# Editing an antibody Fv against a molybdopterin synthase sulfur carrier subunit

The surface covered by this antibody Fv lay on the molybdopterin synthase sulfur carrier subunit from Thermoproteaceae. It ran from strands bearing aliphatic and polar side chains, across an arginine-containing loop, to a short helical stretch carrying a tryptophan. All structures here, and every gain, loss or lack of change in binding, were computed rather than measured.

Target sequence: MKIRVKFLATLYDLTGVMKTELEVPQGITVKSLIDILNEKFPKLKSELLEEGNQLKPMYNILVNGRAVEWLKGLDTELKEGDEVVFIPPAAGG

Starting design: VH: EVQLVQSGAEVKKPGASVKVSCKASGYTFTTSWIHWVRQAPGQGLEWIGGILLLIGMEKYRQKFQGRVTMTADTSTSTVYMELSSLRSEDTAVYYCARIGFGFPYRGDIYGFDVWGQGTLVTVSS VL: DVQVTQSPSSLSASVGDRVTITCRSSQSLLASKGKNILSWYLHKPGKAPQLLIYEASKRASGVPDRFSGSGSGTDFTLTISSLQPEDFATYYCMQSDEWPFTFGQGTKVEIK

A model of the two together, with the target as the first chain:
């Protein structure tokens, strides 16, 4: 299935791309997506996740404009055509 | 304090467009969804759509797709909703509303906690 | 689209009465951490809607204790324990669990 990924601010600096499109297995989770993306963009996973595979404080991941905290967290299942946006902590703030 | 202040009432002819403004204050509006809801006379509340500026995402109810456009001016903290090809059925009070969470904070209110005062749009022949 | 259906469409009651309004969703609104993504609003003509209840059961700031919400999954209830003169209005439930957000058709509460 196809999904769209965006990296904002310092995550764009880390990955070198603002947005990319991926072909991924049907029904994967946000956690599995991070593993796939980390193969392409080394250090992405360690930038996003802390010990125990938990999202670091002040980082946000949106699935179709909805924060995963209000979905199923990193276990949120993705669907064909979903947009996933990775948002780092606000600078200075 | 958080406020949403809307533009004044409008009278339009069928086939025209209307652009309603919603000025946000007291919070960082670019990181929260702003939604639009309307009520036609004798009808219930109807969700139209919303915009999240941080990621440039817009969501619309399918019946409005192609007729509604949402834009913003970050320098004035104002969101606009433009509805085109107006019909008499579009006569309604139009509200902007904020959902009670946003970035970088994660509030725990899943609902429209702040509303604009409403803008009456009348479409008459 | 997720449909939410309210019952009754209208009711008449006296000051002091207990009023119950139901909202049924076409699918479960249960999200992570046991949260039900359903809210209740009060709407009077000429005024903006007012949030009463969020997450099915949590009272919004400044909302009197006589308003309470309950339910989980697909079935939800708003209760007004002792109806006051200012409570005559139209009440709406809304799901915001999935796009597009959808309102119930409303319940008009009239005072006898």
């Amino acid at each position: 299935m196809k999904i769209r990924v965006k990296f904002l601010a310092t995550l764009y600096d880390l990955t070198g791309v603002m947005k990319t499109e991926l072909e991924v297995p049907q029904g994967i989770t946000v956690k599995s997506l991070i593993d796939i993306l980390n193969e392409k963009f080394p250090k992405l996973k360690s930038e996003l996740l802390e010990e125990g595979n938990q999202l670091k404080p002040m980082y946000n991941i949106l699935v179709n404009g909805r924060a995963v905290e209000w979905l199923k967290g990193l276990d949120t299942e993705l669907k064909e055509g979903d947009e996933v946006v990775f948002i780092p902590p606000a600078a200075g703030g | 304090e958080v406020q949403l202040v809307q533009s004044g009432a409008e009278v339009k002819k069928p086939g025209a467009s209307v652009k309603v403004s919603c000025k946000a204050s007291g919070y960082t509006f670019t990181t929260s969804w702003i939604h639009w809801v309307r009520q036609a006379p004798g009808q219930g509340l109807e969700w139209i759509g919303g915009i999240l500026l941080l990621i440039g995402m817009e969501k619309y109810r399918q019946k409005f797709q192609g007729r509604v456009t949402m834009t913003a001016d970050t320098s004035t903290s104002t969101v606009y909703m433009e509805l085109s090809s107006l019909r008499s059925e579009d006569t309604a009070v139009y509200y902007c509303a904020r959902i009670g969470f946003g970035f970088p904070y994660r509030g725990d209110i899943y609902g429209f906690d702040v509303w604009g005062q409403g803008t009456l749009v009348t479409v008459s022949s | 689209d997720v449909q939410v259906t309210q019952s009754p469409s209208s009711l008449s009651a006296s000051v002091g009465d207990r009023v119950t309004i139901t909202c049924r969703s076409s699918q479960s609104l249960l999200a992570s951490k046991g949260k039900n993504i359903l809210s209740w609003y009060l709407h009077k003509p000429g005024k903006a809607p007012q949030l009463l209840i969020y997450e099915a059961s949590k009272r919004a700031s400044g909302v009197p204790d006589r308003f309470s919400g309950s339910g989980s999954g697909t079935d939800f209830t708003l209760t007004i324990s002792s109806l006051q003169p200012e409570d005559f209005a139209t009440y709406y439930c809304m799901q915001s669990d999935e796009w597009p957000f959808t309102f119930g058709q409303g319940t008009k509460v009239e005072i006898k």

Numbering is sequential along each chain and follows no antibody convention. The starting design could not be placed reliably on the target.

## Light-chain K33V

The first mutant modified CDR-L1 through K33V, and predicted affinity fell. A long, positively charged side chain became a short, branched hydrophobic one. Neither version had a dependable pose, so contacts could not explain the loss.

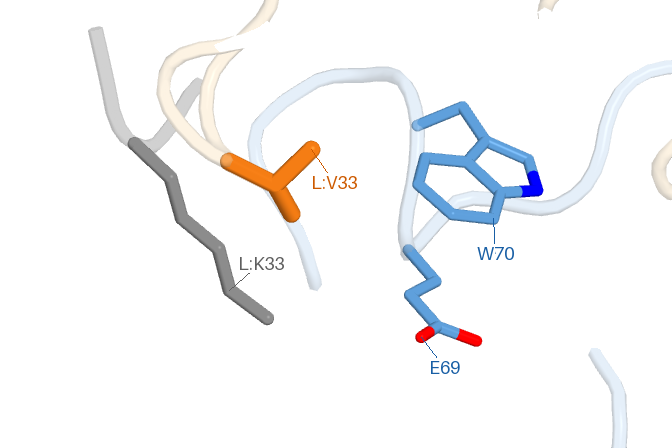
Light-chain K33V is shown near target Glu69 and Trp70, with the old side chain gray, the new one orange and target residues blue. Each close-up shows one of several predicted models, with close polar atoms joined by dashes; a bond that most other predictions lack is treated as absent in the text.

## Heavy-chain W33Y

There was reason to expect that W33Y, in CDR-H1, made binding weaker than in the starting design. Tyrosine kept an aromatic ring but offered less surface than tryptophan. With both poses uncertain, no particular contact could be blamed.

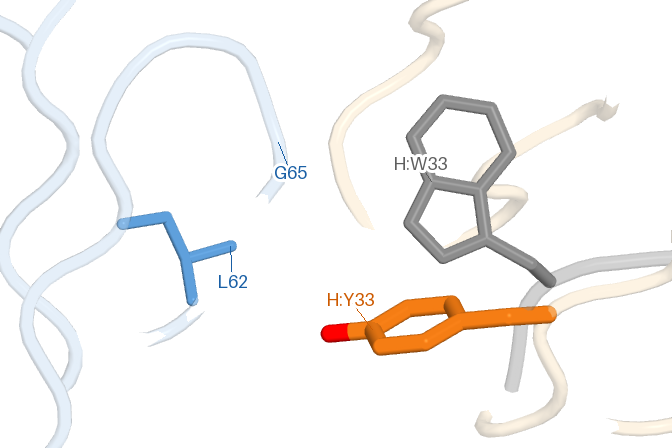
Heavy-chain W33Y is shown with target Leu62 and Gly65.

## Heavy-chain W33R

What W33R produced was weaker predicted binding, again without a trustworthy pose. Since both a smaller aromatic and a flexible cation fell short, the broad indole ring may have mattered here. Heavy-chain Trp33 stayed.

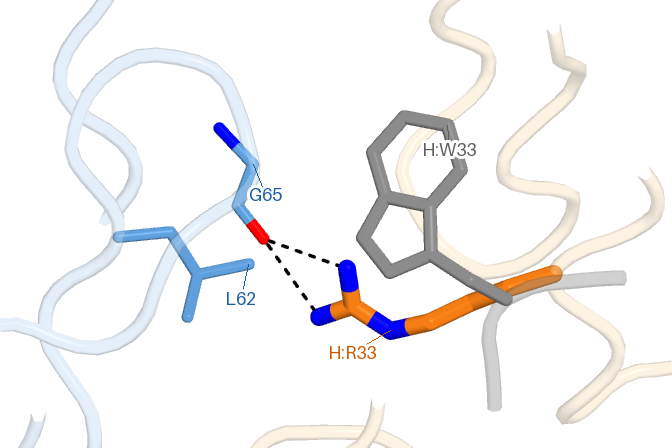
Heavy-chain W33R is shown with target Leu62 and Gly65.

## Heavy-chain K59S

Next came K59S in CDR-H2, and modelled binding worsened. Serine gave up the charge and reach of lysine, but the complex was too poorly defined to show whether either had been useful.

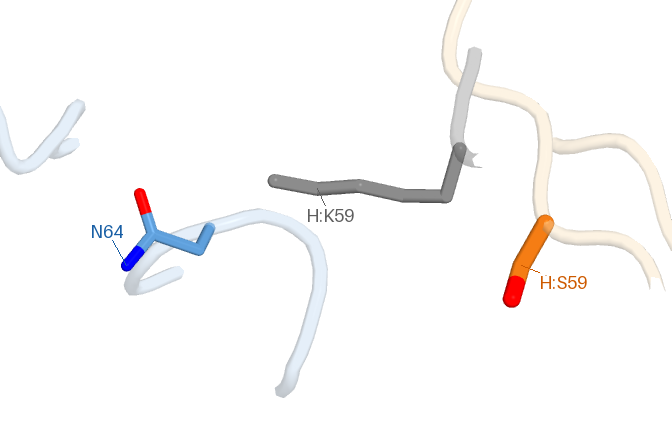
Heavy-chain K59S appears beside target Asn64.

## Heavy-chain Y110V

Engineered into CDR-H3, Y110V roughly preserved predicted binding. Exchanging the phenolic ring for a small branched side chain left the pose unresolved, and the starting design remained the best design so far.

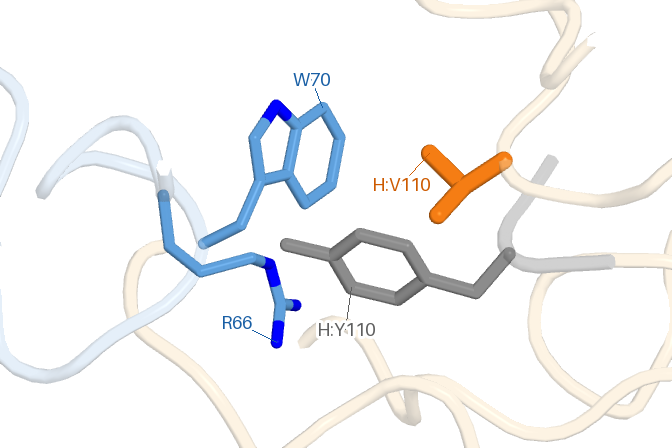
Heavy-chain Y110V appears with target Arg66 and Trp70.

## Heavy-chain F101I

For the F101I mutant, in CDR-H3, computed affinity improved. Where the phenylalanine version had no reliable placement, this one settled onto the target. Heavy-chain Ile101 packed against target Leu62, and its backbone formed a hydrogen bond with target Asn60.

A compact aliphatic side chain plausibly fitted against the leucine better than a rigid ring, letting the loop approach the strand. The edit was carried forward.

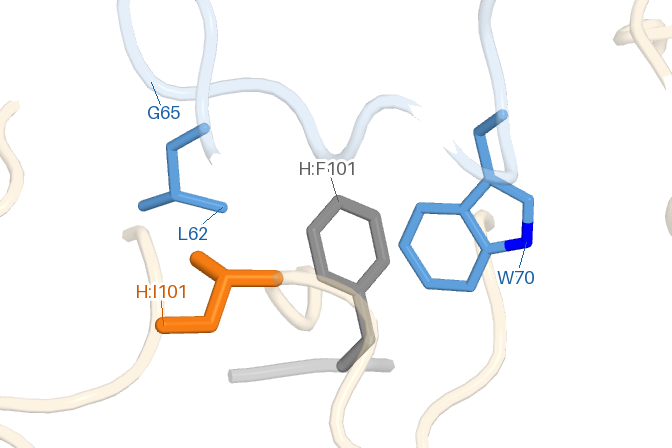
Heavy-chain F101I is shown with target Leu62, Gly65 and Trp70, the old binder laid onto the new pose.

## Light-chain K35H

The binder was then modified through K35H in CDR-L1, and its predicted affinity fell below that of the F101I design. Light-chain Lys35 had only grazed target Glu69 and Trp70. Histidine packed against that tryptophan, but elsewhere heavy-chain Leu54 lost its contact with target Leu8.

Histidine is mostly uncharged at neutral pH, so the edit may also have sacrificed an attraction to the glutamate. Lysine was retained.

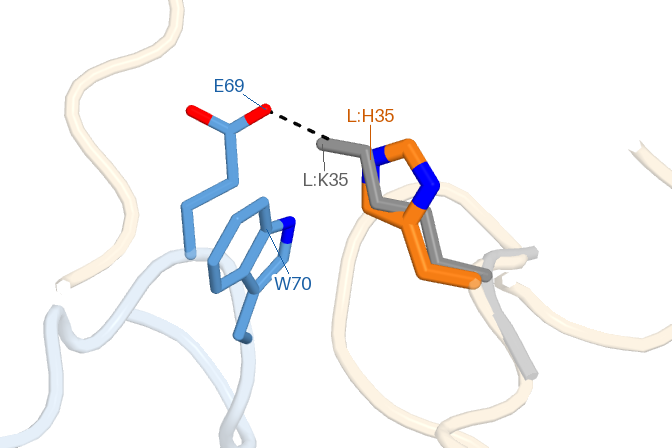
Light-chain K35H is shown beside target Glu69 and Trp70.

## Heavy-chain P104Y

The P104Y edit in CDR-H3 was expected to make binding weaker. Proline had scarcely reached target Pro57, whereas tyrosine lay against target Ile87 and Ala90, so the added packing did not explain the result. Proline restricts the backbone and may have held the loop in a useful shape. The edit was dropped.

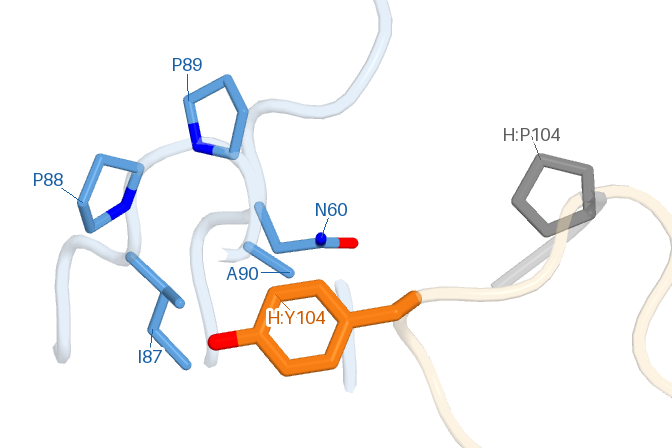
Heavy-chain P104Y is shown with target Asn60, Ile87, Pro88, Pro89 and Ala90, the old binder laid onto the new pose.

## Heavy-chain Y110W

What Y110W produced was far weaker predicted binding. In the best design so far, heavy-chain Tyr110 rested against target Arg66 and Trp70; with tryptophan, the binder could no longer be placed with confidence. The larger ring probably needed more room than those two bulky target residues allowed.

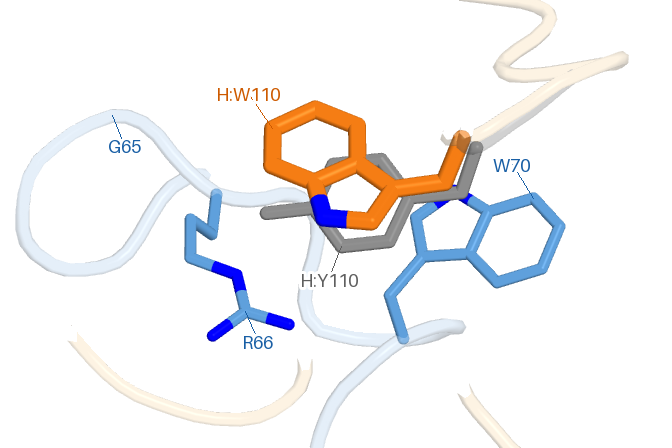
Heavy-chain Y110W appears with target Gly65, Arg66 and Trp70.

## Light-chain I37E

With I37E in CDR-L1, modelled binding held about level. Both isoleucine and glutamate packed against target Trp70, although light-chain Ala31 lost its own contact with that ring in the mutant. The methylene groups of glutamate may have supplied enough nonpolar surface to stand in for isoleucine. The edit was not kept.

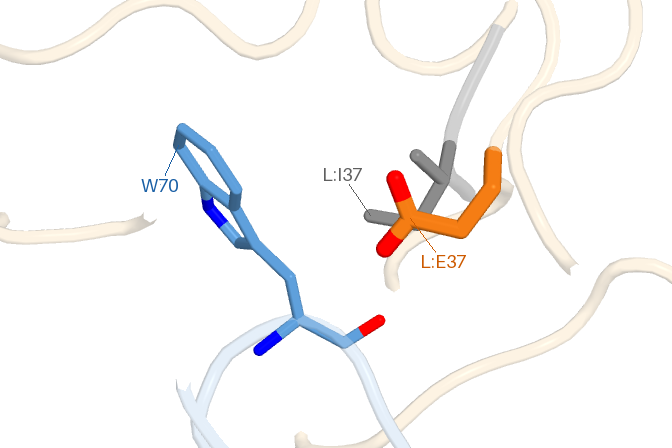
Light-chain I37E is shown beside target Trp70.

## Light-chain W99D

Engineered into CDR-L3 of the best design so far, W99D greatly loosened predicted binding. Light-chain Trp99 had hydrogen-bonded to the backbone of target Asn64 and lain against target Arg66. With aspartate, no dependable pose remained.

An acid might seem a natural partner for arginine, but aspartate has neither the indole's hydrogen-bond donor nor its flat face. Losing both probably outweighed any charge attraction.

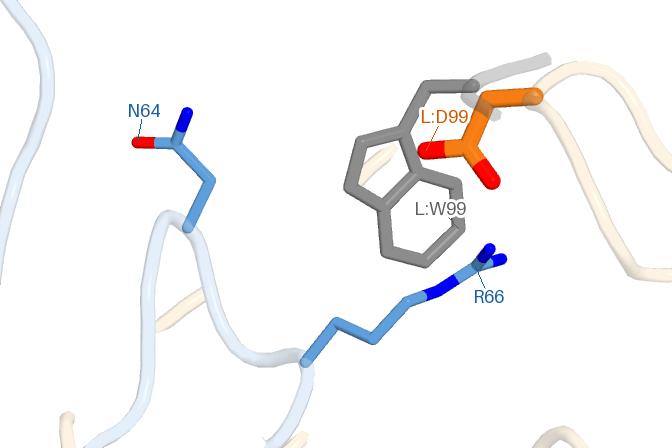
Light-chain W99D is shown with target Asn64 and Arg66.

## Heavy-chain Y110S

For the Y110S mutant, computed affinity improved. Tyrosine had contacted target Arg66 and Trp70, while serine kept only the tryptophan contact.

Together with the Y110W result, this suggested a crowded position that suited a small, polar residue. Valine had made little difference, though it is branched and nonpolar and was tested before the binder had a defined pose. Y110S joined F101I in the best design so far.

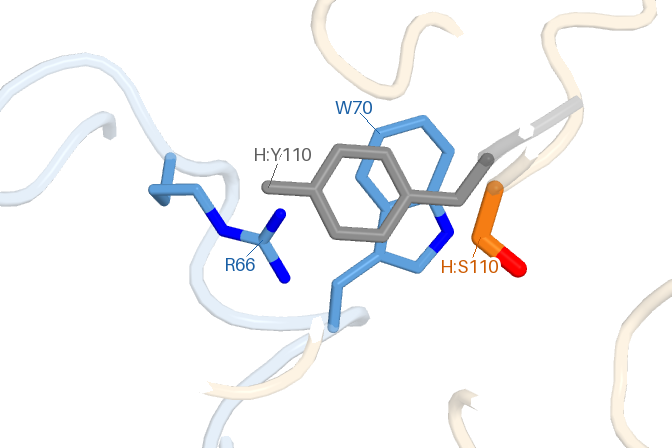
Heavy-chain Y110S appears with target Arg66 and Trp70.

## Light-chain D97M

It was through D97M that CDR-L3 was next modified, and predicted affinity rose. Aspartate had made only glancing contact with target Arg66, Trp70 and Leu71. Methionine packed against target Leu71 and Lys72.

Its longer, flexible, nonpolar side chain likely suited the leucine and the hydrocarbon stem of the lysine, surfaces that a short carboxylate covers poorly. This edit was also carried forward.

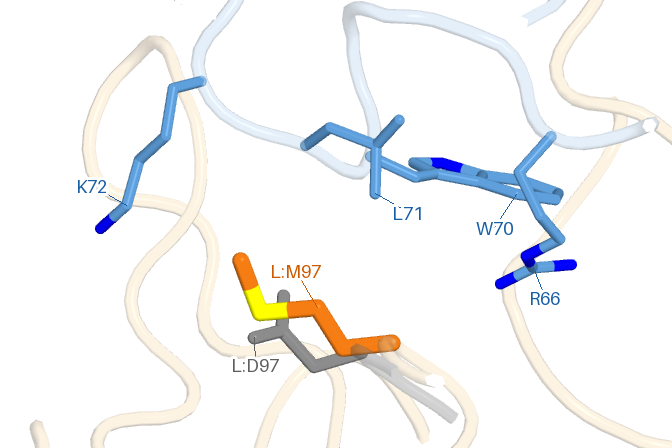
Light-chain D97M is shown with target Arg66, Trp70, Leu71 and Lys72.

## Heavy-chain I99E

There was reason to expect weaker binding from I99E in CDR-H3. Isoleucine had merely brushed target Arg66, and glutamate formed a salt bridge with it, but other contacts along the loop shifted. Heavy-chain Ile101 traded target Leu62 for Trp70, heavy-chain Phe103 left target Ile87 for Leu62 and Ala67, and heavy-chain Asp108 lost target Trp70.

The salt bridge apparently did not repay that rearrangement, or perhaps the cost of stripping water from a carboxylate. Isoleucine stayed.

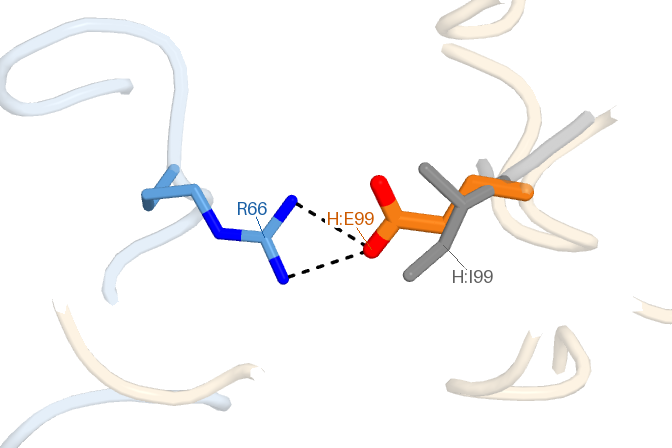
Heavy-chain I99E is shown beside target Arg66.

## Heavy-chain T28D

What T28D produced in CDR-H1 was essentially unaltered predicted binding. Neither threonine nor aspartate made a persistent contact with the target, which presumably left the new charge with little to act on. The edit was not adopted.

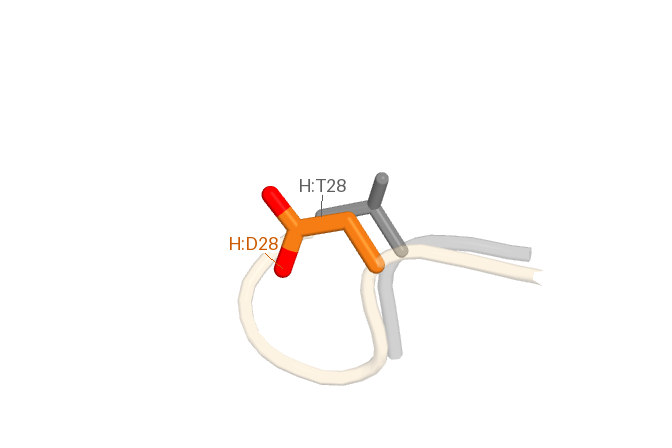
Heavy-chain T28D is shown with no target residue close enough to be drawn.

## The resulting design

The best design overall combined heavy-chain F101I and Y110S with light-chain D97M. It was predicted to bind far better than the start, and its interface was modelled with confidence.

Final design: VH: EVQLVQSGAEVKKPGASVKVSCKASGYTFTTSWIHWVRQAPGQGLEWIGGILLLIGMEKYRQKFQGRVTMTADTSTSTVYMELSSLRSEDTAVYYCARIGIGFPYRGDISGFDVWGQGTLVTVSS VL: DVQVTQSPSSLSASVGDRVTITCRSSQSLLASKGKNILSWYLHKPGKAPQLLIYEASKRASGVPDRFSGSGSGTDFTLTISSLQPEDFATYYCMQSMEWPFTFGQGTKVEIK

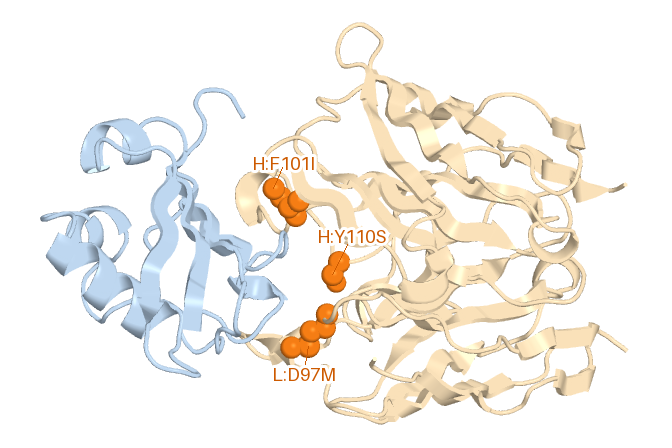
The whole final complex is shown with the target pale blue, the binder pale orange and the side chains that differ from the start as orange spheres.

## What this target wants from a binder

Over the target's strands, the predictions favored hydrophobic side chains, notably isoleucine over phenylalanine at heavy-chain position 101, against target Leu62. Around it, heavy-chain Leu54 covered target Leu8, heavy-chain Ile55 met target Leu62 and Val85, and heavy-chain Phe103 reached target Asn60 and Ile87. In the final model, the backbone hydrogen bond to target Asn60 came from heavy-chain Gly102.

At the central loop, they favored tryptophans able both to pack and to hydrogen-bond with the target backbone. Heavy-chain Trp33 did both at target Gly65, while light-chain Trp99 bonded to target Asn64 and lay against target Arg66.

Around the helix, they favored a small serine at heavy-chain position 110 beside target Trp70, and methionine at light-chain position 97 against target Leu71 and Lys72. Light-chain Lys35, which formed a salt bridge with target Glu69 in the final model, was preferred to histidine.

The predictions argued against extra bulk at heavy-chain position 110, an acid at position 99 of either chain, and the replacements tried for heavy-chain Trp33, Lys59 and Pro104 and light-chain Lys33. Heavy-chain position 28 and light-chain position 37 tolerated acids without benefit. A new contact alone did not ensure better predicted binding, particularly when packing elsewhere was lost.